An arginine on a β-strand, with a patch of nonpolar side chains beside it, marked this site on UPF0450 protein C17orf58 homolog isoform X3, from the marsupial order Diprotodontia. The binder was a 65-residue minibinder with three helices.

Target sequence: MPSERAFWLLCLLIGSSSETPVTERKDTSHMEKTCETGCKWDMDEKEFYCMSEFAVNGIVHDVEVLGEGIRLVTLLVNSHGLYKTNRLYITPDGFFFQVHVLVLDSSSCNKAYADFKFGSRYIVMGHIYHKRRQLSTALLQVLQGRLRPGDGLLRSSSSYVKRFNRKRDEKIQRAAHTKCI

Starting binder: QIDFEEFLKYVKEFFKKQRKKSGKKSSKKALKQFIKNAKILFKNNKDDEGTIDKDELLYILYILQ

Backbone model:
């Protein structure tokens, strides 16, 4: 078994211990499904949208590895790709906006929970970095000022990252036009 | 919505416009490499029907410049 399967198994164990449904452990031979939903049990696109502070789609312009399980991703987003921004910091770049997102992989997983390939388009939903207390002192030292208030913050337990397609885009558009509970 | 043939047409027009704006002359080698990179990005973003949308075209052109 390649190491990526072991990586996803660790992600399932974290989710299983926090929720305690025994049947989910038996069904988690499809552990990739749980990791794709951020190690959360059975959330759909609307639920992620409603819990997230921002939702965008855009193309990966840069991926910088800052440490084990720590990546800084730059997305190019146009006005059509801004589903929900709130206080998300966006930087103009010609006809596009740059969005910077800190991606934190689970410490118990050896493989990234989301694959941000250069030049590929993703739908991304997550939280916004507002204050230093959201991050450990050790992480802040690794970042060395590279993360600004208003940048995106993605954790595997609470983030949505999937390749863009029209079907997914339509789901998010519908979520944006319906009430959250 | 944009198939590969239409995409290549836009890419070639963009290359020519970019060269004119910069004052650089077009060369066969430069165009060939530009198209090669464009094909990779189209393949990465095409849907099941082999097409991209207008937003993806603009993203790809931005990355190629």
């Amino acid at each position: 078994m390649p190491s990526e399967r072991a990586f996803w198994l660790l992600c399932l164990l974290i989710g299983s211990s926090s929720e305690t449904p025994v049947t989910e452990r038996k069904d988690t031979s499809h552990m990739e499904k749980t990791c794709e939903t951020g190690c959360k049990w059975d959330m759909d696109e609307k639920e992620f949208y409603c819990m997230s502070e921002f939702a965008v789609n855009g193309i990966v312009h840069d991926v910088e590895v800052l440490g084990e399980g720590i990546r800084l991703v730059t997305l190019l987003v146009n006005s059509h790709g801004l589903y929900k921004t709130n206080r998300l910091y966006i930087t103009p770049d010609g006809f596009f906006f740059q969005v910077h997102v800190l991606v934190l992989d689970s410490s118990s997983c050896n493989k990234a929970y989301a694959d941000f390939k250069f030049g590929s388009r993703y739908i991304v939903m997550g939280h916004i970095y507002h204050k230093r207390r959201q991050l450990s002192t050790a992480l802040l030292q690794v970042l060395q000022g590279r993360l600004r208030p208003g940048d995106g913050l993605l954790r595997s337990s609470s983030s949505y990252v999937k390749r863009f397609n029209r079907k997914r885009d339509e789901k998010i558009q519908r979520a944006a036009h319906t009430k959250c509970i | 919505q944009i198939d590969f043939e239409e995409f290549l047409k836009y890419v070639k027009e963009f290359f020519k416009k970019q060269r004119k704006k910069s004052g650089k002359k077009s060369s066969k080698k430069a165009l060939k490499q530009f198209i090669k990179n464009a094909k990779i990005l189209f393949k990465n973003n095409k849907d099941d029907e082999g097409t991209i949308d207008k937003d993806e075209l603009l993203y790809i052109l931005y990355i190629l410049q």

All structures were computed, and each effect came from comparing predicted interfaces, with nothing measured. At the start, the binder's D53, D55 and E56 formed salt bridges with that arginine, R121, while its Y59, Y62 and I63 covered the target's I59, L76, F96 and F118. Each round made changes to the incumbent, the best binder so far, which stayed in place unless bettered.

Following Q1M in round 1, the binder was predicted to bind about as strongly as before. Both glutamine and methionine at the N-terminus only grazed the target's R166.

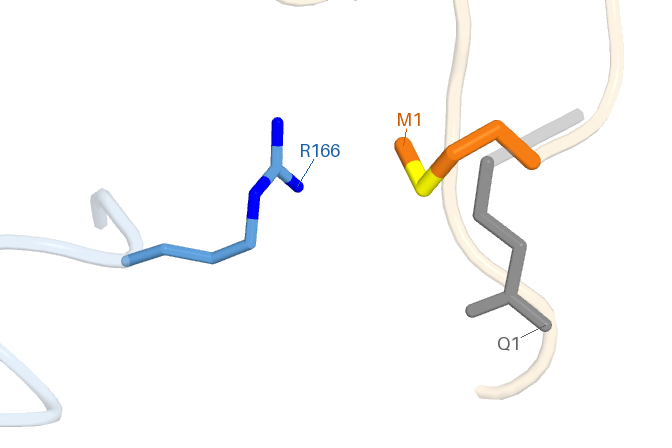
Q1M is shown near target R166, with the old side chain gray, the new one orange and target residues blue. The close-ups each come from a single predicted structure, whose polar contacts are dashed; some don't hold up in repeat predictions, and the text doesn't count them.

In round 2, D53G with I63V greatly hindered predicted binding, and no reliable pose emerged. The binder's loop residue D53 had paired with the target's R121, and I63, in the third helix, had rested on the target's I59 and F118. Either loss could have been responsible.

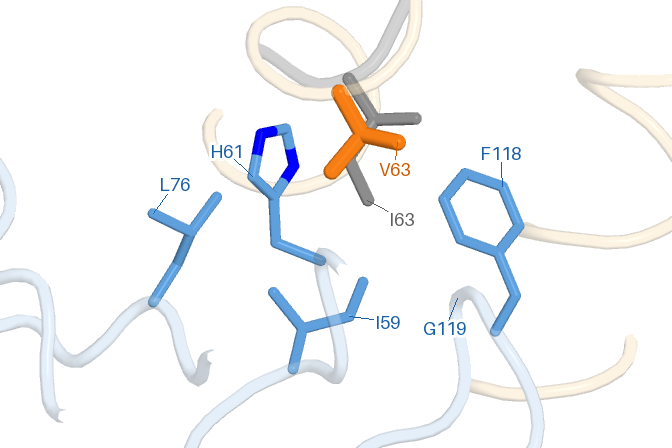
I63V is shown with target I59, H61 and F118.

The binder bearing I63V alone, in round 3, was predicted to stick far worse than the incumbent, again without a settled pose. This change was thus enough to account for the previous result. Valine is one carbon smaller than isoleucine and probably filled the nonpolar patch too poorly.

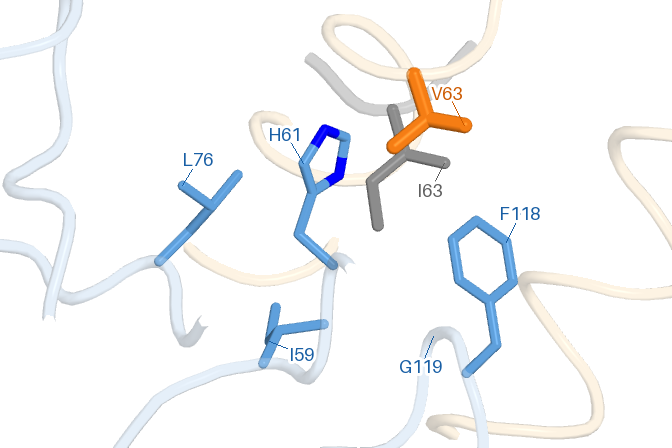
I63V is shown beside target I59, L76 and F118.

Following K17L and Y62K in round 4, the binder was predicted to bind more strongly and became the incumbent. Position 17, in the first helix, had no steady contact before or after. Y62 had leaned on the target's L76 and F96 and hydrogen-bonded to its D93. In a shifted pose, K62 kept the F96 contact and formed a salt bridge with D93. Lysine plausibly suited this border between nonpolar and acidic surface, though its share of the gain was not isolated.

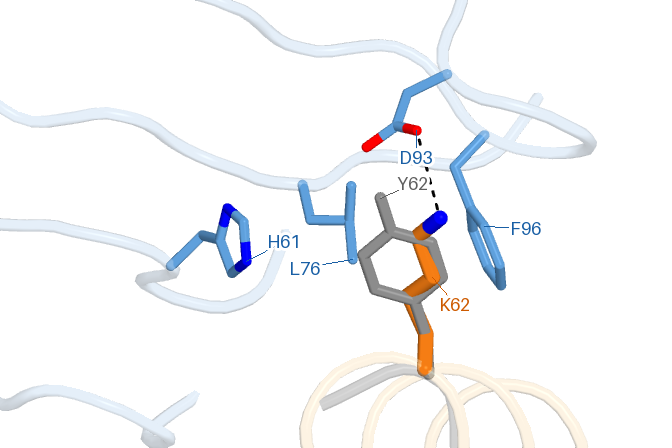
Y62K is shown with target L76, D93 and F96.

In round 5, D55N with I63V badly hindered predicted binding and left the placement uncertain. The binder's D55 had hydrogen-bonded to the target's N78 and H80, but the valine, already damaging alone, masked any effect of removing that charge.

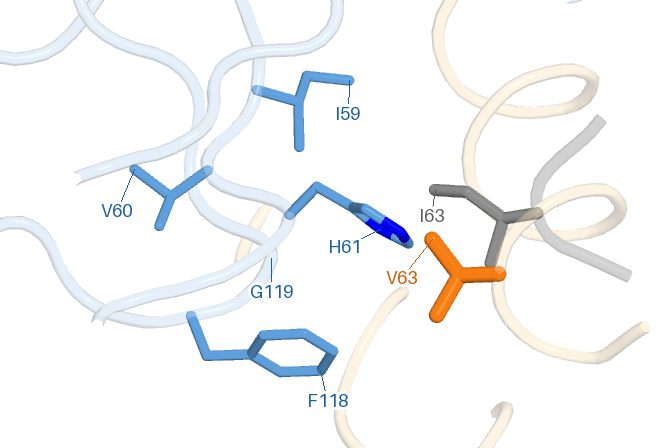
I63V is shown near target I59, V60 and F118.

The binder bearing N44W and Y59V, in round 6, was predicted to stick far worse than the incumbent and had no dependable pose. N44, in the second helix, had made a backbone hydrogen bond with the target's R163. Y59 had spread across the target's I59, L76, V77, F96 and R121 and hydrogen-bonded to its N78. Valine may have been too small, tryptophan too bulky, or both.

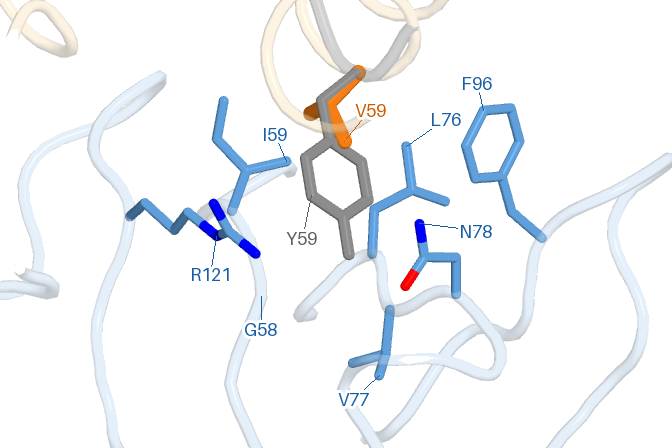
Y59V, laid onto the earlier pose, is shown with target I59, L76, N78 and F96.

Following D55Y and Y59W in round 7, predicted binding was about as strong as before, although the pose shifted. Y55 gave up the aspartate's hydrogen bonds and took over the surface Y59 had covered. W59 moved toward the target's F118 and G119 and hydrogen-bonded to its H61. Contacts from the binder's L41, N45 and I63 were lost, perhaps offsetting the gains.

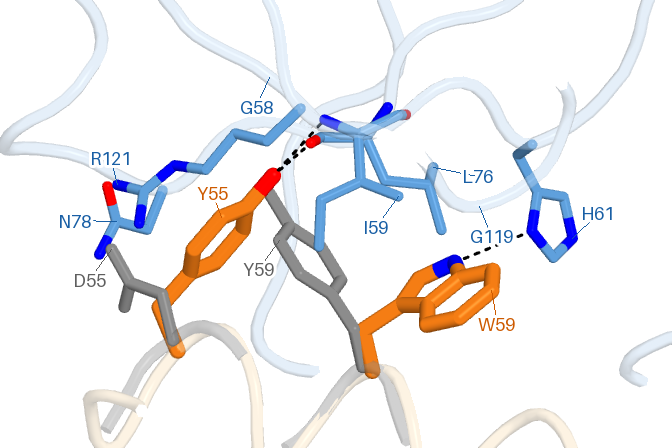
Y59W and D55Y are shown with target I59, H61, L76 and R121, the old binder laid onto the new pose.

In round 8, N44R helped predicted binding and was carried forward. The arginine kept the backbone bond with the target's R163, added a hydrogen bond to the backbone of its F118 and lay against its K117. The reach of a long hydrogen-bond donor apparently outweighed the closeness of two positive charges.

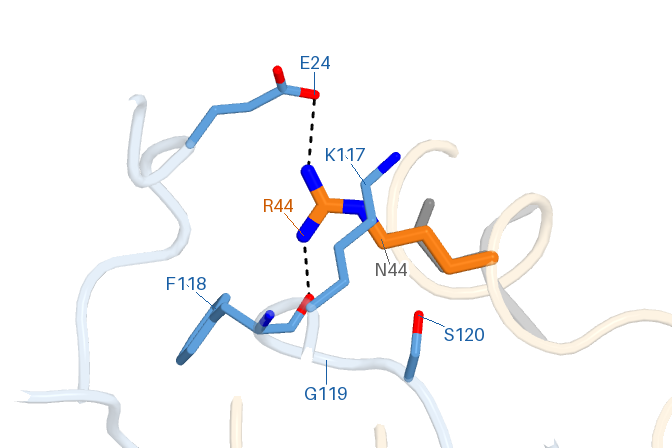
N44R is shown with target K117, F118 and G119, the old binder laid onto the new pose.

The binder bearing K21V, E49D and I63L, in round 9, was predicted to stick about as well as the incumbent. Position 21 remained without steady contacts, D49 gained a salt bridge with the target's R166, and the binder's N45 lost its bond to the target's R121 backbone. L63 kept the target's I59 and F118 and also touched H61, suggesting that leucine had the bulk valine lacked.

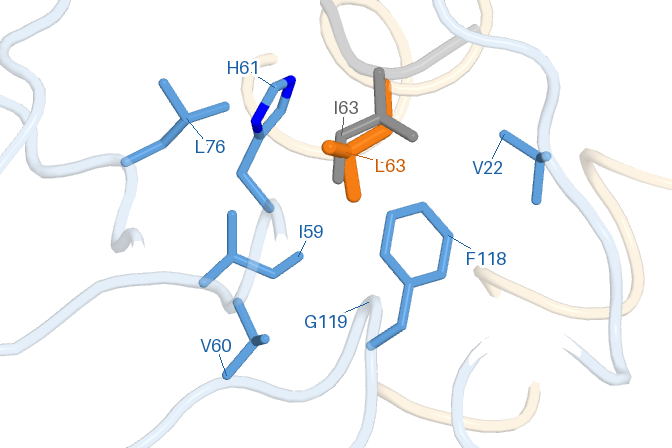
I63L is shown with target I59, H61 and F118.

Following R44L in round 10, the binder was predicted to bind far more weakly, with no trustworthy pose. Leucine could not donate the hydrogen bond to the target's F118 backbone. Yet asparagine had managed without that bond, so a nonpolar side chain was probably unwelcome in itself at this polar edge.

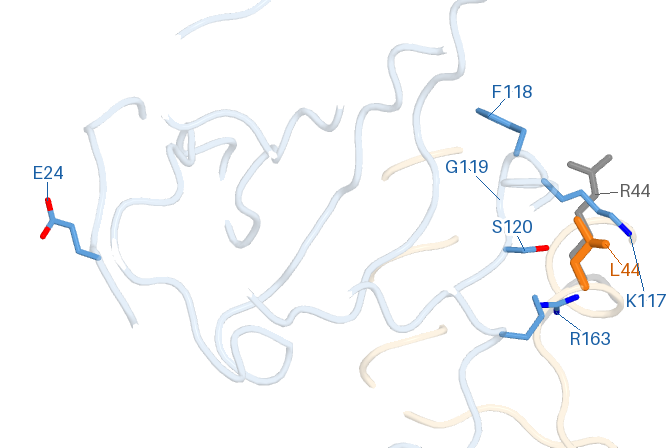
R44L is shown with target K117, F118 and R163.

In round 11, Q1S, D55S and I63R together severely hindered predicted binding, and the pose was unresolved. Q1 had been marginal, whereas D55 had engaged the target's N78, H80 and R121. R63 brought a charge to the target's nonpolar I59 and F118, a likely but unisolated cause.

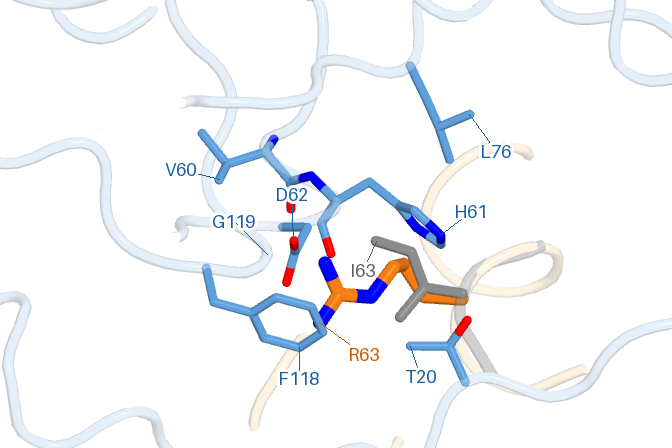
I63R, laid onto the earlier pose, is shown with target V60, H61 and F118.

The binder bearing S22R and Y59L, in round 12, was predicted to stick about as well as the incumbent. Where serine had made no lasting contact, R22 formed a salt bridge with the target's E19. L59 lost the tyrosine's hydrogen bonds but still covered the target's I59, L76, V77 and F96, suggesting that nonpolar packing was the main job there.

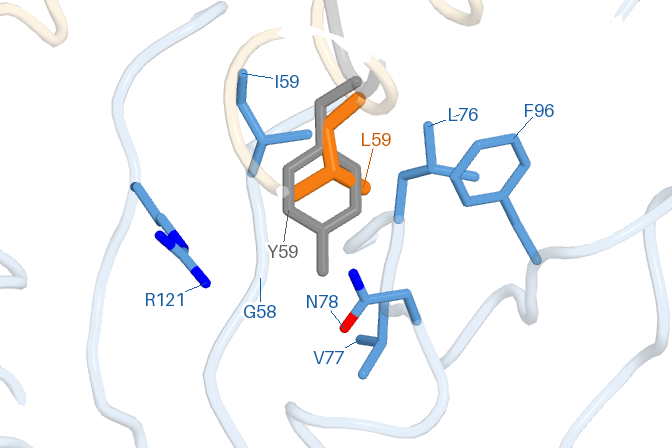
Y59L is shown with target I59, L76, V77 and F96.

Following F14M and N45Y in round 13, predicted binding was far weaker, and no clear pose was found. The binder's F14 had no steady target contact, while N45 had hydrogen-bonded to the backbone of the target's G119 and R121. A bulky ring probably could not reproduce that close fit, although F14M might also have disturbed the binder's fold.

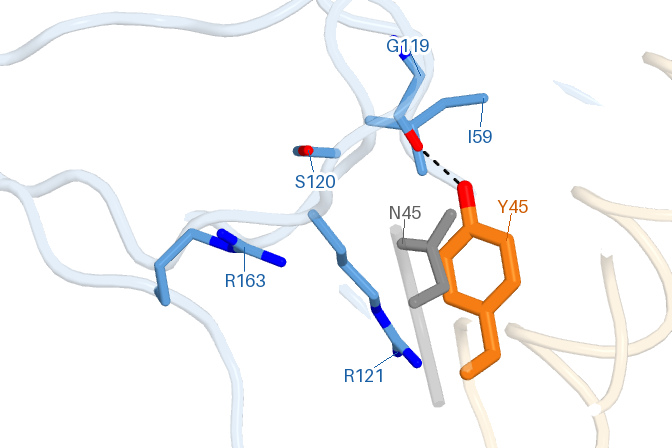
N45Y is shown with target G119, S120 and R121.

In round 14, D53E with I63E sharply hindered predicted binding, leaving the pose in doubt. The first change lengthened an acid that had paired with the target's R121 but kept its charge. The second placed a carboxylate against the target's I59 and F118 and seemed the likelier cause.

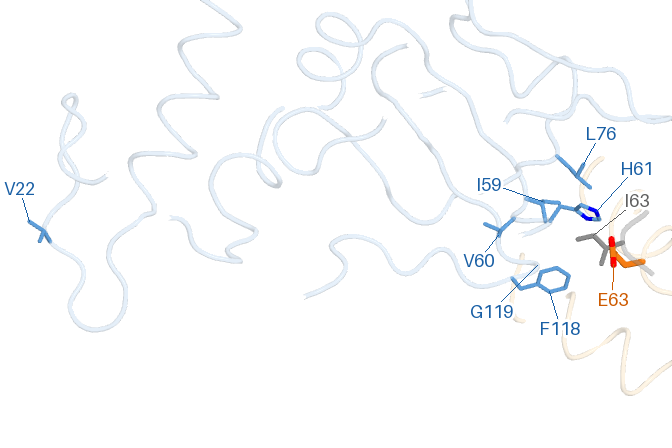
I63E is shown with target I59, H61 and F118.

The binder bearing E56T, L58M and Y59L, in round 15, was predicted to stick better than the incumbent and replaced it. T56 exchanged a salt bridge with the target's R121 for a hydrogen bond, D55 also lost its bridge, and L59 covered the tyrosine's nonpolar patch. L58 had only brushed the target's F96, but M58 lay against W8, L12 and F96, while the binder's E13 gained a salt bridge with the target's R5. Engaging the target's N-terminal helix may have helped, though no single change could be credited.

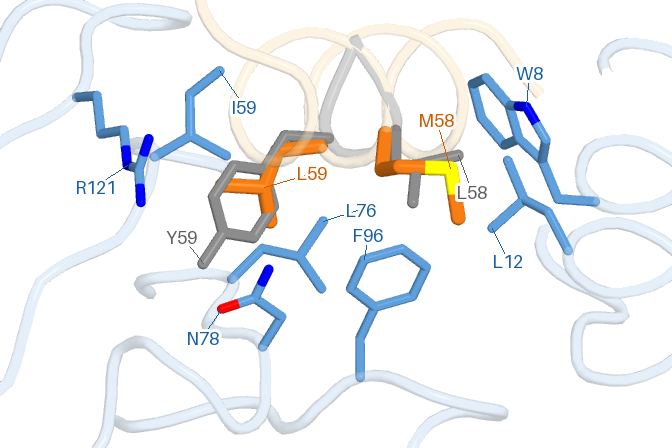
Y59L and L58M are shown with target W8, L12, L76 and F96.

Following E13I and M58H in round 16, predicted binding was about as strong as before. The pose shifted, I13 lost the glutamate's contacts with the target's R5, A6 and L9, and H58 kept only the target's F96. The contacts did not explain why these losses cost so little.

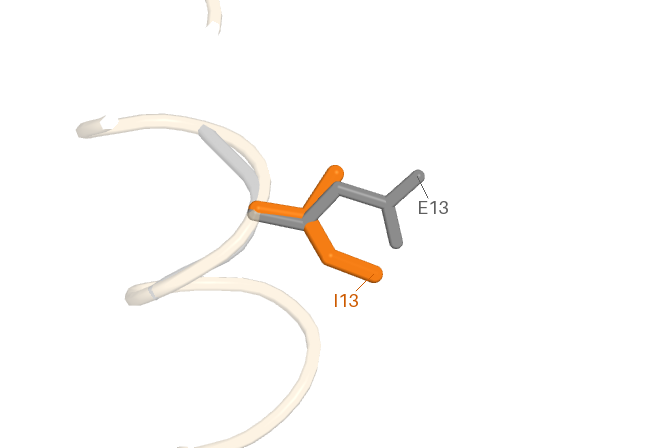
E13I is shown with the old binder laid onto the new pose and no target residue close enough to draw.

In round 17, Y10F, R44Q and D53E together were about neutral for predicted binding. F10 lost the tyrosine's contacts with the target's R5, W8 and L9, and E53 switched from the target's R121 to its R166 and F164. Q44 kept the bonds with the target's F118 and R163 and added one to S120, consistent with a need for polarity more than charge.

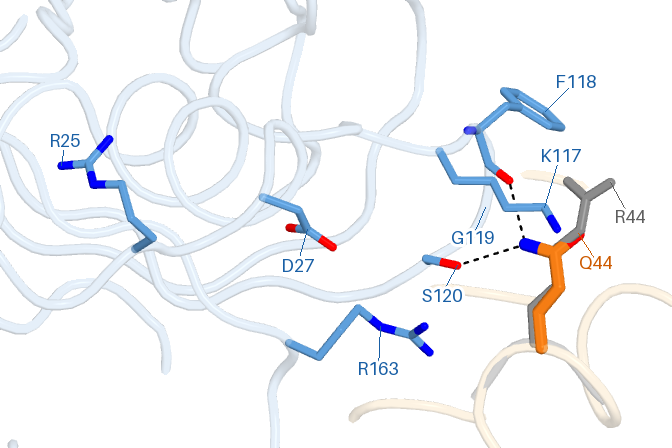
R44Q is shown with target K117, F118, S120 and R163.

The best design was the one from round 15, carrying K17L, N44R, E56T, L58M, Y59L and Y62K. Its interface was modelled with confidence, and its predicted binding was far better than at the start.

Final binder: QIDFEEFLKYVKEFFKLQRKKSGKKSSKKALKQFIKNAKILFKRNKDDEGTIDKDTLMLILKILQ

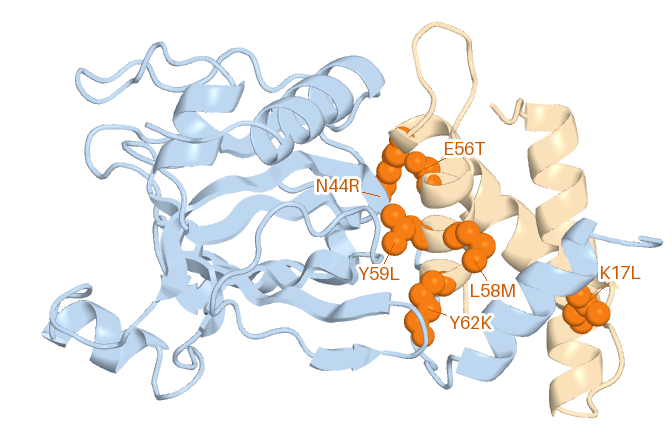
The final complex is shown with the target pale blue, the binder pale orange and the changed side chains as orange spheres.

The predictions favored a nonpolar center on the binder's third helix: isoleucine or leucine at 63 against the target's I59, and leucine or an aromatic residue at 59 over the target's L76 and F96. Around it they favored hydrogen-bond donors for the target's F118 to R121 backbone, with arginine or glutamine at binder position 44 and asparagine at 45. The best design also set K62 against the target's D93, D53 and T56 against its R121, and D55 against its N78 and H80, although no one salt bridge to R121 appeared essential. Contacts from M58 and the first helix to the target's N-terminal helix seemed negotiable. The clearest things to avoid were valine at 63 and leucine at 44. A charge at 63, valine at 59, tryptophan at 44 and tyrosine at 45 were also suspect, but were seen only alongside other changes.